# A nanobody against an aldehyde-activating protein

How does a binder settle on a surface where oily side chains lie right beside charged ones? Covering a hydrophobic patch is generally favorable, but pulling water away from a charge or a backbone amide has a cost unless a new partner takes its place. We meet that problem on an aldehyde-activating protein from Pseudomonadota, at a site built mostly from strands and loops.

Here is the target: MAFDGSCHCGAVSFTVDADLPTEAVSCNCSICRRNGALLAFFPATAFTLKGGDKLSTYTFNSHKIKHMFCQTCGVEPFAMANAPDGTEMRAINLRAVPASDLDALTLKHFDGASK

And here is the starting nanobody: QVQLVESGGGLVQAGGSLRLSCAVSGRISRSDPIGWFRQAPGKEREFVATIVERYDLRLYADSVKGRFTISRDTAKNMVFLQMNSLKIEDTALYYCAVAESTLLLFLEEPEEYNYWGQGTQVTVSS

Structure prediction before any mutation:
């Protein structure tokens, strides 16, 4: 089972080898409050990317999270971070996943603004 | 409904080894995290290790990395914690737990786990 996502213009797309999430993280940090991302996390080994050369990387604060956004349409389809044990993770923006029923997600609110 | 039964605890000398087992009954998915936590007297429940079989994902607390190994036998519905080079500070009641969460974040938090076993005591002596 897998699900797909993309930026709006289609230049950047991905597949995640996982079931569709039923939960998402809603972070209140400065970038997430601006773009409204709804995040689900998977190991990089489950993630396959197309159009990576069409992405720009944005970092701030500690510069540990790489926010990836499409150079053309500006959508952030995913971010890259490491788990505390060093495992490479992909934070998938479920707004970029057409199969996700966003209104049905159970949201966990994360206080990223105090970090 | 999921039920968990831990076994394999006991008294062991520092530097020794133990293997804990968790028998899982009921319906669980290969995507469901199954983890070990521990609680020493007077302390809060502490993360030890978690496995998510579907992604071959194994997470360990820093205090146990390189000494403990989590594994799963899906055919027997068993999860194991191999504990090597045991230290006195590893003395605790060890719990097995299952999460039904679709998020892979917060797996170190006990609140993410929906089903818990009764625990098995590990006592490490000098």
């Amino acid at each position: 089972m897998a699900f797909d996502g993309s930026c709006h213009c289609g230049a950047v797309s991905f597949t995640v080898d996982a079931d569709l999430p039923t939960e998402a993280v809603s972070c209140n940090c400065s970038i997430c409050r601006r773009n409204g991302a709804l995040l689900a996390f998977f190991p990089a080994t489950a993630f396959t990317l197309k159009g990576g050369d069409k992405l720009s990387t944005y970092t701030f604060n500690s510069h540990k999270i790489k926010h990836m956004f499409c150079q053309t349409c500006g959508v952030e389809p995913f971010a890259m971070a490491n788990a505390p044990d060093g495992t490479e993770m992909r934070a998938i923006n479920l707004r970029a996943v057409p199969a996700s029923d966003l209104d049905a997600l159970t949201l966990k609110h994360f206080d990223g603004a105090s970090k | 409904q999921v039920q968990l039964v831990e076994s394999g605890g006991g008294l062991v000398q520092a530097g020794g080894s133990l293997r804990l087992s968790c028998a899982v009954s009921g319906r669980i998915s290969r995507s469901d995290p199954i983890g070990w936590f521990r609680q020493a007297p007077g302390k809060e429940r502490e993360f030890v290790a978690t496995i998510v079989e579907r992604y071959d994902l194994r997470l360990y607390a820093d205090s146990v990395k390189g000494r403990f190994t989590i594994s799963r036998d899906t055919a027997k519905n068993m999860v194991f914690l191999q504990m090597n080079s045991l230290k006195i500070e590893d003395t605790a009641l060890y719990y097995c737990a299952v999460a039904e969460s679709t998020l892979l974040l917060f797996l170190e938090e006990p609140e993410e786990y929906n089903y818990w076993g009764q625990g098995t005591q590990v006592t490490v002596s000098s």

Every structure we discuss is a computed model, and every gain, loss or tie is an estimate rather than a measurement. Residues are numbered sequentially along each chain, without an antibody numbering scheme.

At the outset, the binder's CDR2 loop reaches target Asp17, Ala18, Phe42 and their neighbors, while CDR3 lies across strands bearing Glu23, Phe41 and Lys108. We compare each variant with the parent sequence, meaning the best design so far, and swaps carry forward only when the variant improves on it.

## The aromatic contacts and CDR2

We begin with p.Tyr55Ala, p.Phe106Trp and p.Glu112Leu together, and the result is a large predicted loss. In the parent sequence, binder Tyr55 nestles among target Ala18, Phe42, Pro43 and Ala46. Binder Phe106 rests on target Val25, Lys108 and Phe110, and binder Glu112 forms a salt bridge with that lysine. The variant cannot be placed reliably, so its contacts are unknown. Removing a ring, enlarging another and erasing a charge could each contribute.

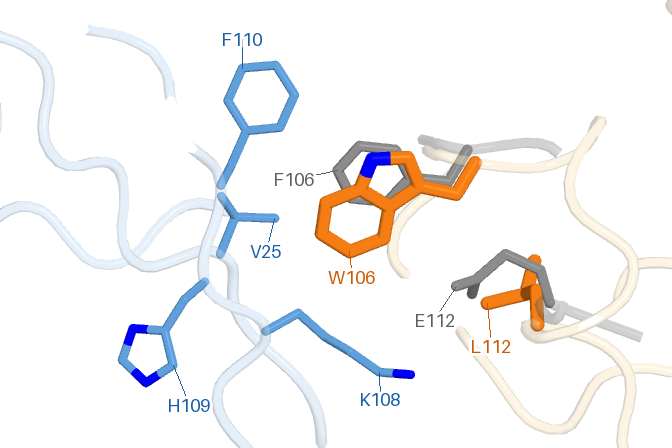
The swaps p.Phe106Trp and p.Glu112Leu, with old side chains in gray, new ones in orange, and target Val25, Lys108, His109 and Phe110 in blue. Each close-up shows one of several predicted models, with close polar atoms joined by dashes; the text counts only contacts that most of the models share.

Next come p.Tyr55Leu, p.Leu59Asn and p.Leu105Asn. Predicted binding is reduced. Beforehand, binder Leu105 lies against target Phe41 and binder Leu59 grazes target Asp85; afterward, we have no dependable arrangement to inspect. Leucine may fill the tyrosine's place poorly, and a polar asparagine may be a poor cover for Phe41, but we cannot separate these effects.

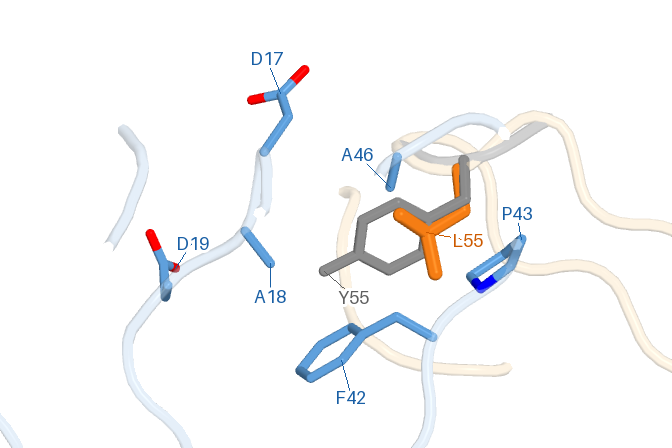
The swap p.Tyr55Leu, overlaid on the parent's pose, near target Asp17, Ala18, Asp19, Phe42, Pro43 and Ala46.

Now take p.Tyr55Phe alone. Predicted binding is essentially unchanged, and the parent sequence stays. Phenylalanine touches the same target residues as tyrosine, although elsewhere binder Lys65 loses contact with target Asp85. We can infer that the ring does the work on this nonpolar patch and the hydroxyl adds little.

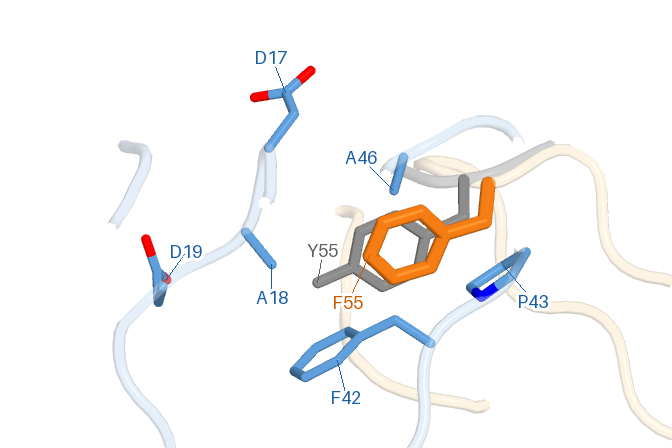
The swap p.Tyr55Phe among target Asp17, Ala18, Asp19, Phe42, Pro43 and Ala46.

Pair p.Tyr55Phe with p.Leu59Ile, and the predicted effect is again about neutral, so neither is kept. The ring holds its contacts, and isoleucine, like leucine, only brushes target Asp85. Over in CDR3, binder Thr102 loses its hydrogen bonds to target Glu23.

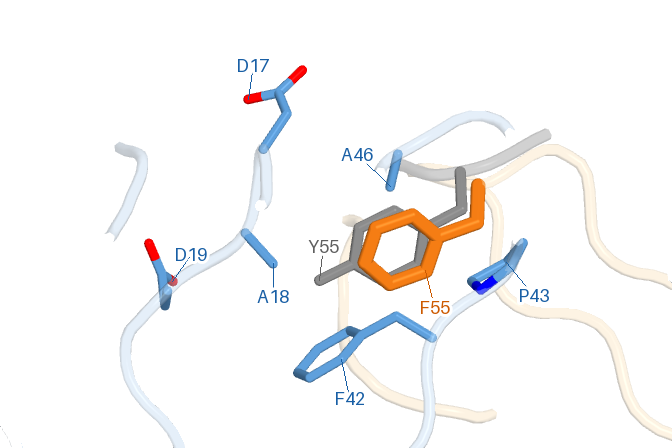
The p.Tyr55Phe swap of this pair, with target Ala18, Phe42, Pro43, Ala46 and nearby aspartates.

With p.Tyr55Phe, p.Leu57Trp and p.Arg58Pro, we get a predicted gain, and all three enter the parent sequence. Where binder Leu57 reaches only target Thr87, tryptophan spreads over Pro43, Thr87 and Met89 and hydrogen-bonds to Asp85 and Thr87. A broad ring with a polar NH suits such a mixed surface. Binder Phe55 keeps the tyrosine's contacts, and Pro58 skims target Asp85 as arginine does. Binder Lys65 lets go of target Asp85, and binder Phe106 of target Val25. Tryptophan is a tempting explanation, but no variant isolates it, and proline could also matter by stiffening the loop.

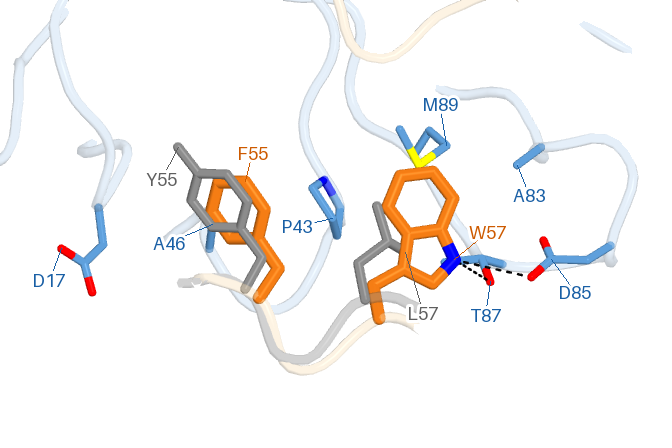
The swaps p.Tyr55Phe and p.Leu57Trp beside target Asp17, Pro43, Ala46, Ala83, Asp85, Thr87 and Met89.

## The target's Phe41 strand and Asp85 loop

In CDR3 we have p.Leu104Asn with p.Leu105Ile. The predicted effect is positive, and both carry forward. In the current parent sequence, binder Leu104 makes only glancing contact with target Phe41 and Pro43. Asparagine sits against Phe41 and hydrogen-bonds to its backbone, while isoleucine preserves position 105's packing on that residue. Binder Leu103 also gains a backbone-to-backbone hydrogen bond with Phe41. Together the swaps appear to satisfy the strand's polar groups while keeping its ring covered.

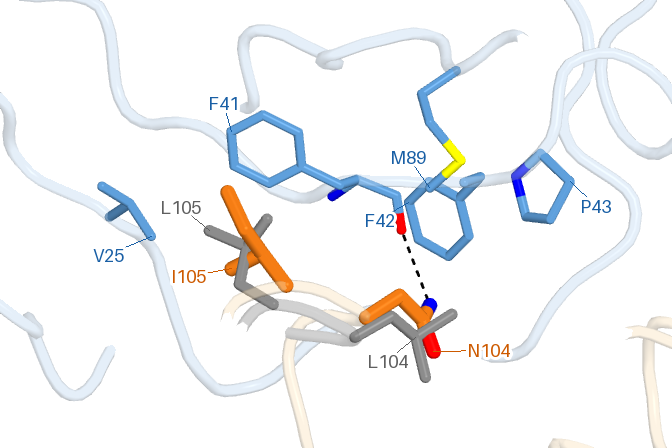
The swaps p.Leu104Asn and p.Leu105Ile with target Val25, Phe41, Phe42, Pro43 and Met89.

Then p.Leu59Ile returns, this time alone. Predicted binding is improved, and the swap stays. Both side chains lean on target Asp85, so the contacts do not explain the difference. Recall that this swap appears earlier in a neutral pair, which suggests that its value depends on the surrounding sequence.

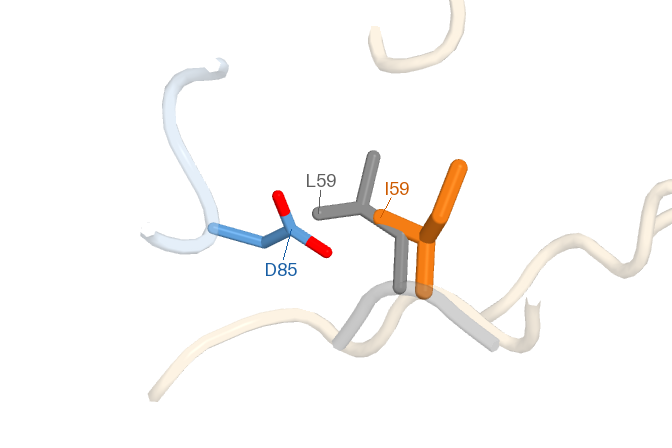
The swap p.Leu59Ile next to target Asp85.

## Around target Glu23 and the binder's CDR1

Combining p.Ile59Thr with p.Ser101Asn gives a strongly negative predicted effect. In the parent sequence, binder Ile59 contacts target Asp85 and binder Ser101 hydrogen-bonds to target Glu23. The variant's position on the target is uncertain. Threonine offers less nonpolar surface, and asparagine puts its donor farther out than serine does; either might be responsible.

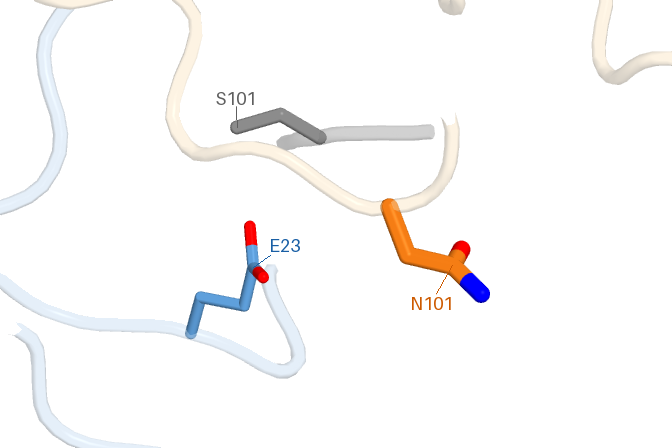
The swap p.Ser101Asn, superimposed on the parent's pose, beside target Glu23.

What about p.Ser31Val, p.Ser101Gly and p.Phe106Glu? Predicted binding is sharply reduced, with no trustworthy pose. Binder Ser31 hardly reaches target Asp19, so the other swaps offer more obvious explanations. Glycine has no hydroxyl for target Glu23, and glutamate replaces a ring lying on target Lys108 and Phe110. A possible attraction to that lysine is evidently not enough in this combination.

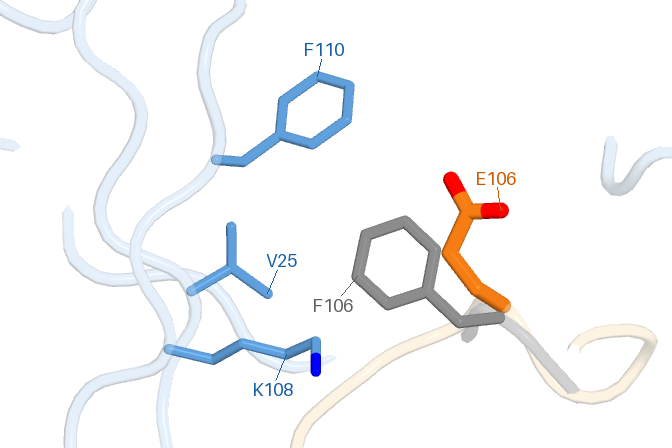
The swap p.Phe106Glu, placed on the parent's pose, with target Val25, Lys108 and Phe110.

In CDR1, p.Asp32Tyr brings a predicted gain and joins the parent sequence. Neither residue touches the target consistently. Elsewhere, binder Leu103 picks up target Ala40, binder Arg54 loses its packing with target Ala18 and its salt bridge to Asp19, and binder Thr102 loses a hydrogen bond to the backbone of target Thr22. These mixed changes give no clear explanation, though an indirect effect on loop shape is possible.

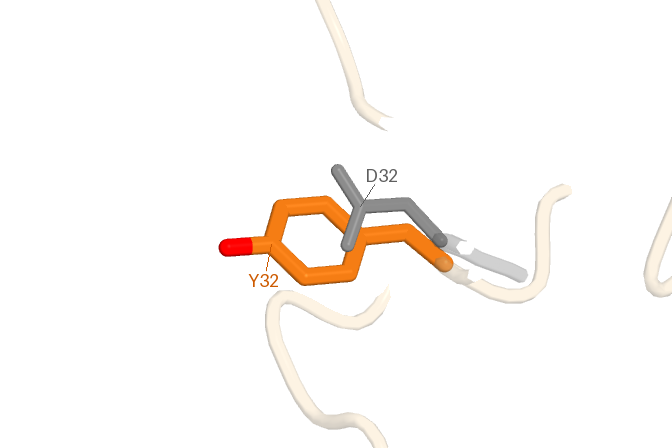
The swap p.Asp32Tyr, with no target residue near enough to draw.

Now consider p.Ser101Arg by itself. The predicted loss is large. Arginine replaces serine's hydrogen bond with a salt bridge to target Glu23, but it also brings positive charge close to target Lys108, and binder Leu103 loses target Ala40. Repulsion and bulk plausibly outweigh the new pairing. When you judge a salt bridge, look at its neighbors too.

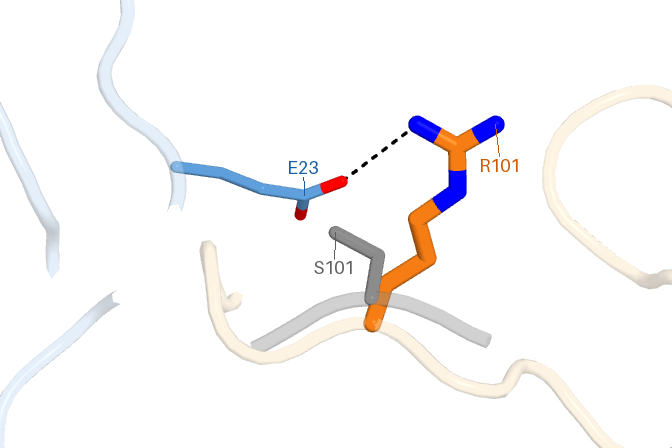
The swap p.Ser101Arg beside target Glu23.

For p.Ser101Ile with p.Phe106Lys, predicted binding is greatly reduced. No convincing complex emerges, so we reason from the parent sequence. Isoleucine's side chain cannot hydrogen-bond to target Glu23, and lysine would trade aromatic packing for a positive charge beside target Lys108. Either swap, or both, may matter.

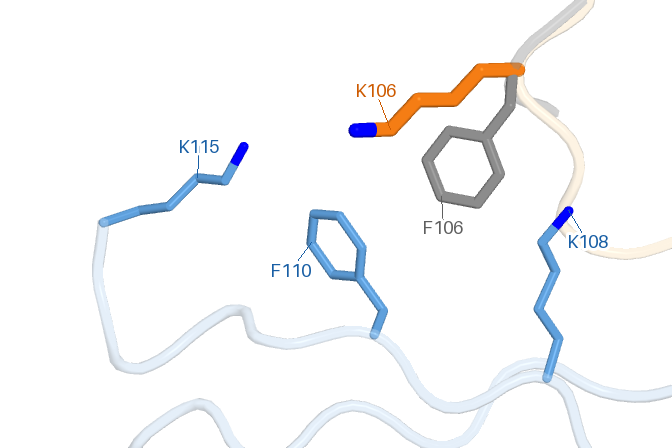
The swap p.Phe106Lys, overlaid on the parent's pose, near target Lys108, Phe110 and Lys115.

## The flanks and center of CDR3

Our next variant carries p.Ala99Leu and p.Glu108Gln. Its predicted effect is positive, and both swaps are retained. Binder position 99 has no persistent target contact before or after, and binder position 108 stays at the fringe of target Pro84 and Asp85. The contacts leave the gain unexplained. Removing a negative charge near Asp85 might help, as might different packing within the nanobody.

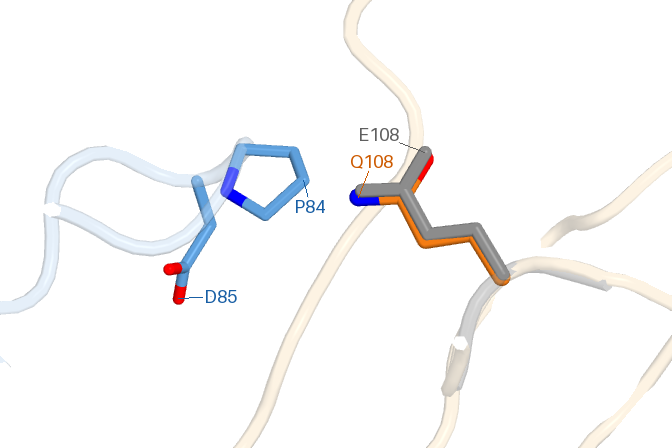
The swap p.Glu108Gln near target Pro84 and Asp85.

The single swap p.Leu103Tyr produces a large predicted loss. Binder Leu103 fits among target Glu23, Ala24, Val25, Ala40 and Lys108, with its backbone bonded to that of Phe41. With tyrosine, the binder has no reliable placement. The longer, rigid ring probably fits this space poorly and may disturb the backbone pairing.

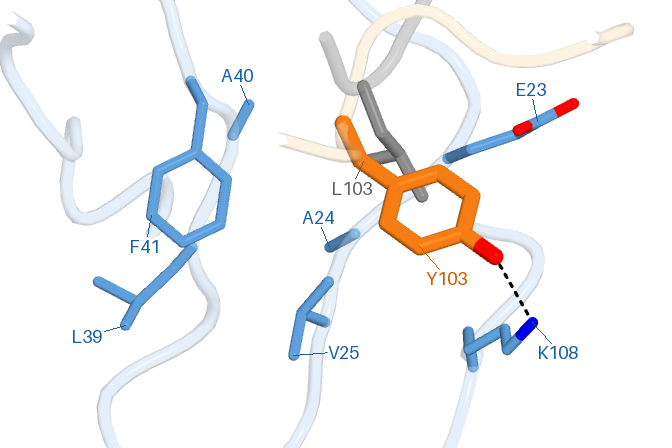
The swap p.Leu103Tyr amid target Glu23, Ala24, Val25, Leu39, Ala40, Phe41 and Lys108.

Put p.Pro58Val together with p.Ser101Asp, and the predicted effect is strongly negative. Here too the new contacts are uncertain. Aspartate would set a negative charge against target Glu23, where serine offers a hydrogen bond. Binder Pro58 scarcely meets target Asp85, but replacing it could loosen CDR2.

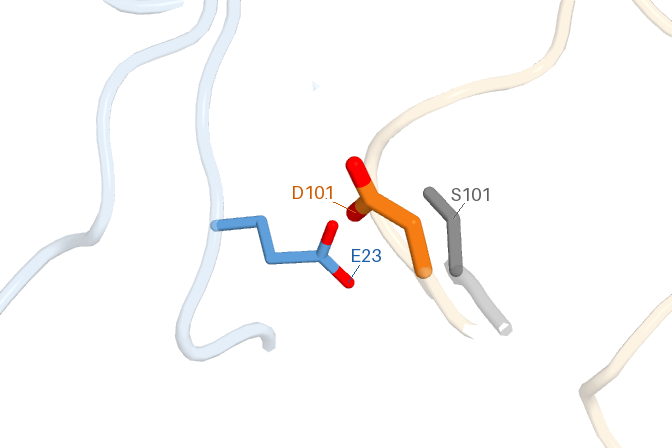
The swap p.Ser101Asp, superimposed on the parent's pose, next to target Glu23.

## The whole interface

The best design is the variant that adds p.Ala99Leu and p.Glu108Gln to the inherited p.Asp32Tyr, p.Tyr55Phe, p.Leu57Trp, p.Arg58Pro, p.Leu59Ile, p.Leu104Asn and p.Leu105Ile. Its predicted binding is greatly improved over the start, and its interface is modelled with confidence.

Its sequence is: QVQLVESGGGLVQAGGSLRLSCAVSGRISRSYPIGWFRQAPGKEREFVATIVERFDWPIYADSVKGRFTISRDTAKNMVFLQMNSLKIEDTALYYCAVLESTLNIFLQEPEEYNYWGQGTQVTVSS

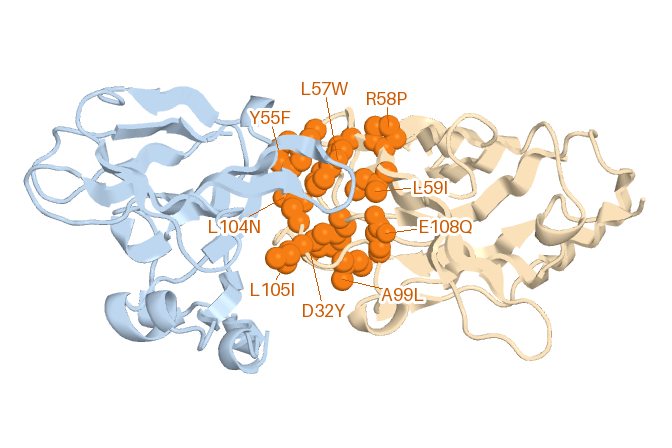
The whole final complex, with the target pale blue, the binder pale orange, and side chains that differ from the start as orange spheres.

So what does this target want? In CDR2, the predictions favor an aromatic ring at binder position 55, either phenylalanine or tyrosine, over target Ala18, Phe42, Pro43 and Ala46. They favor binder Trp57, introduced alongside Pro58, spanning target Pro43, Thr87 and Met89, and binder Ile59 against target Asp85. Binder Arg54 pairs with target Asp17, although no variant tests it.

In CDR3, they favor a small, neutral hydrogen-bond donor, Ser101, facing target Glu23, supported by the backbone of binder Thr102. Binder Leu103 supplies aliphatic packing and backbone pairing, and the Asn104 and Ile105 pair meets both the backbone and the bulk of target Phe41. Binder Phe106 covers target Lys108 and Phe110, with binder Glu112 answering the lysine's charge.

The predictions argue most directly against arginine at binder position 101 and tyrosine at 103. Other replacements of Ser101, nonaromatic residues at 55, and charged residues or tryptophan at 106 also accompany predicted losses, but always in combination, so treat those warnings as provisional.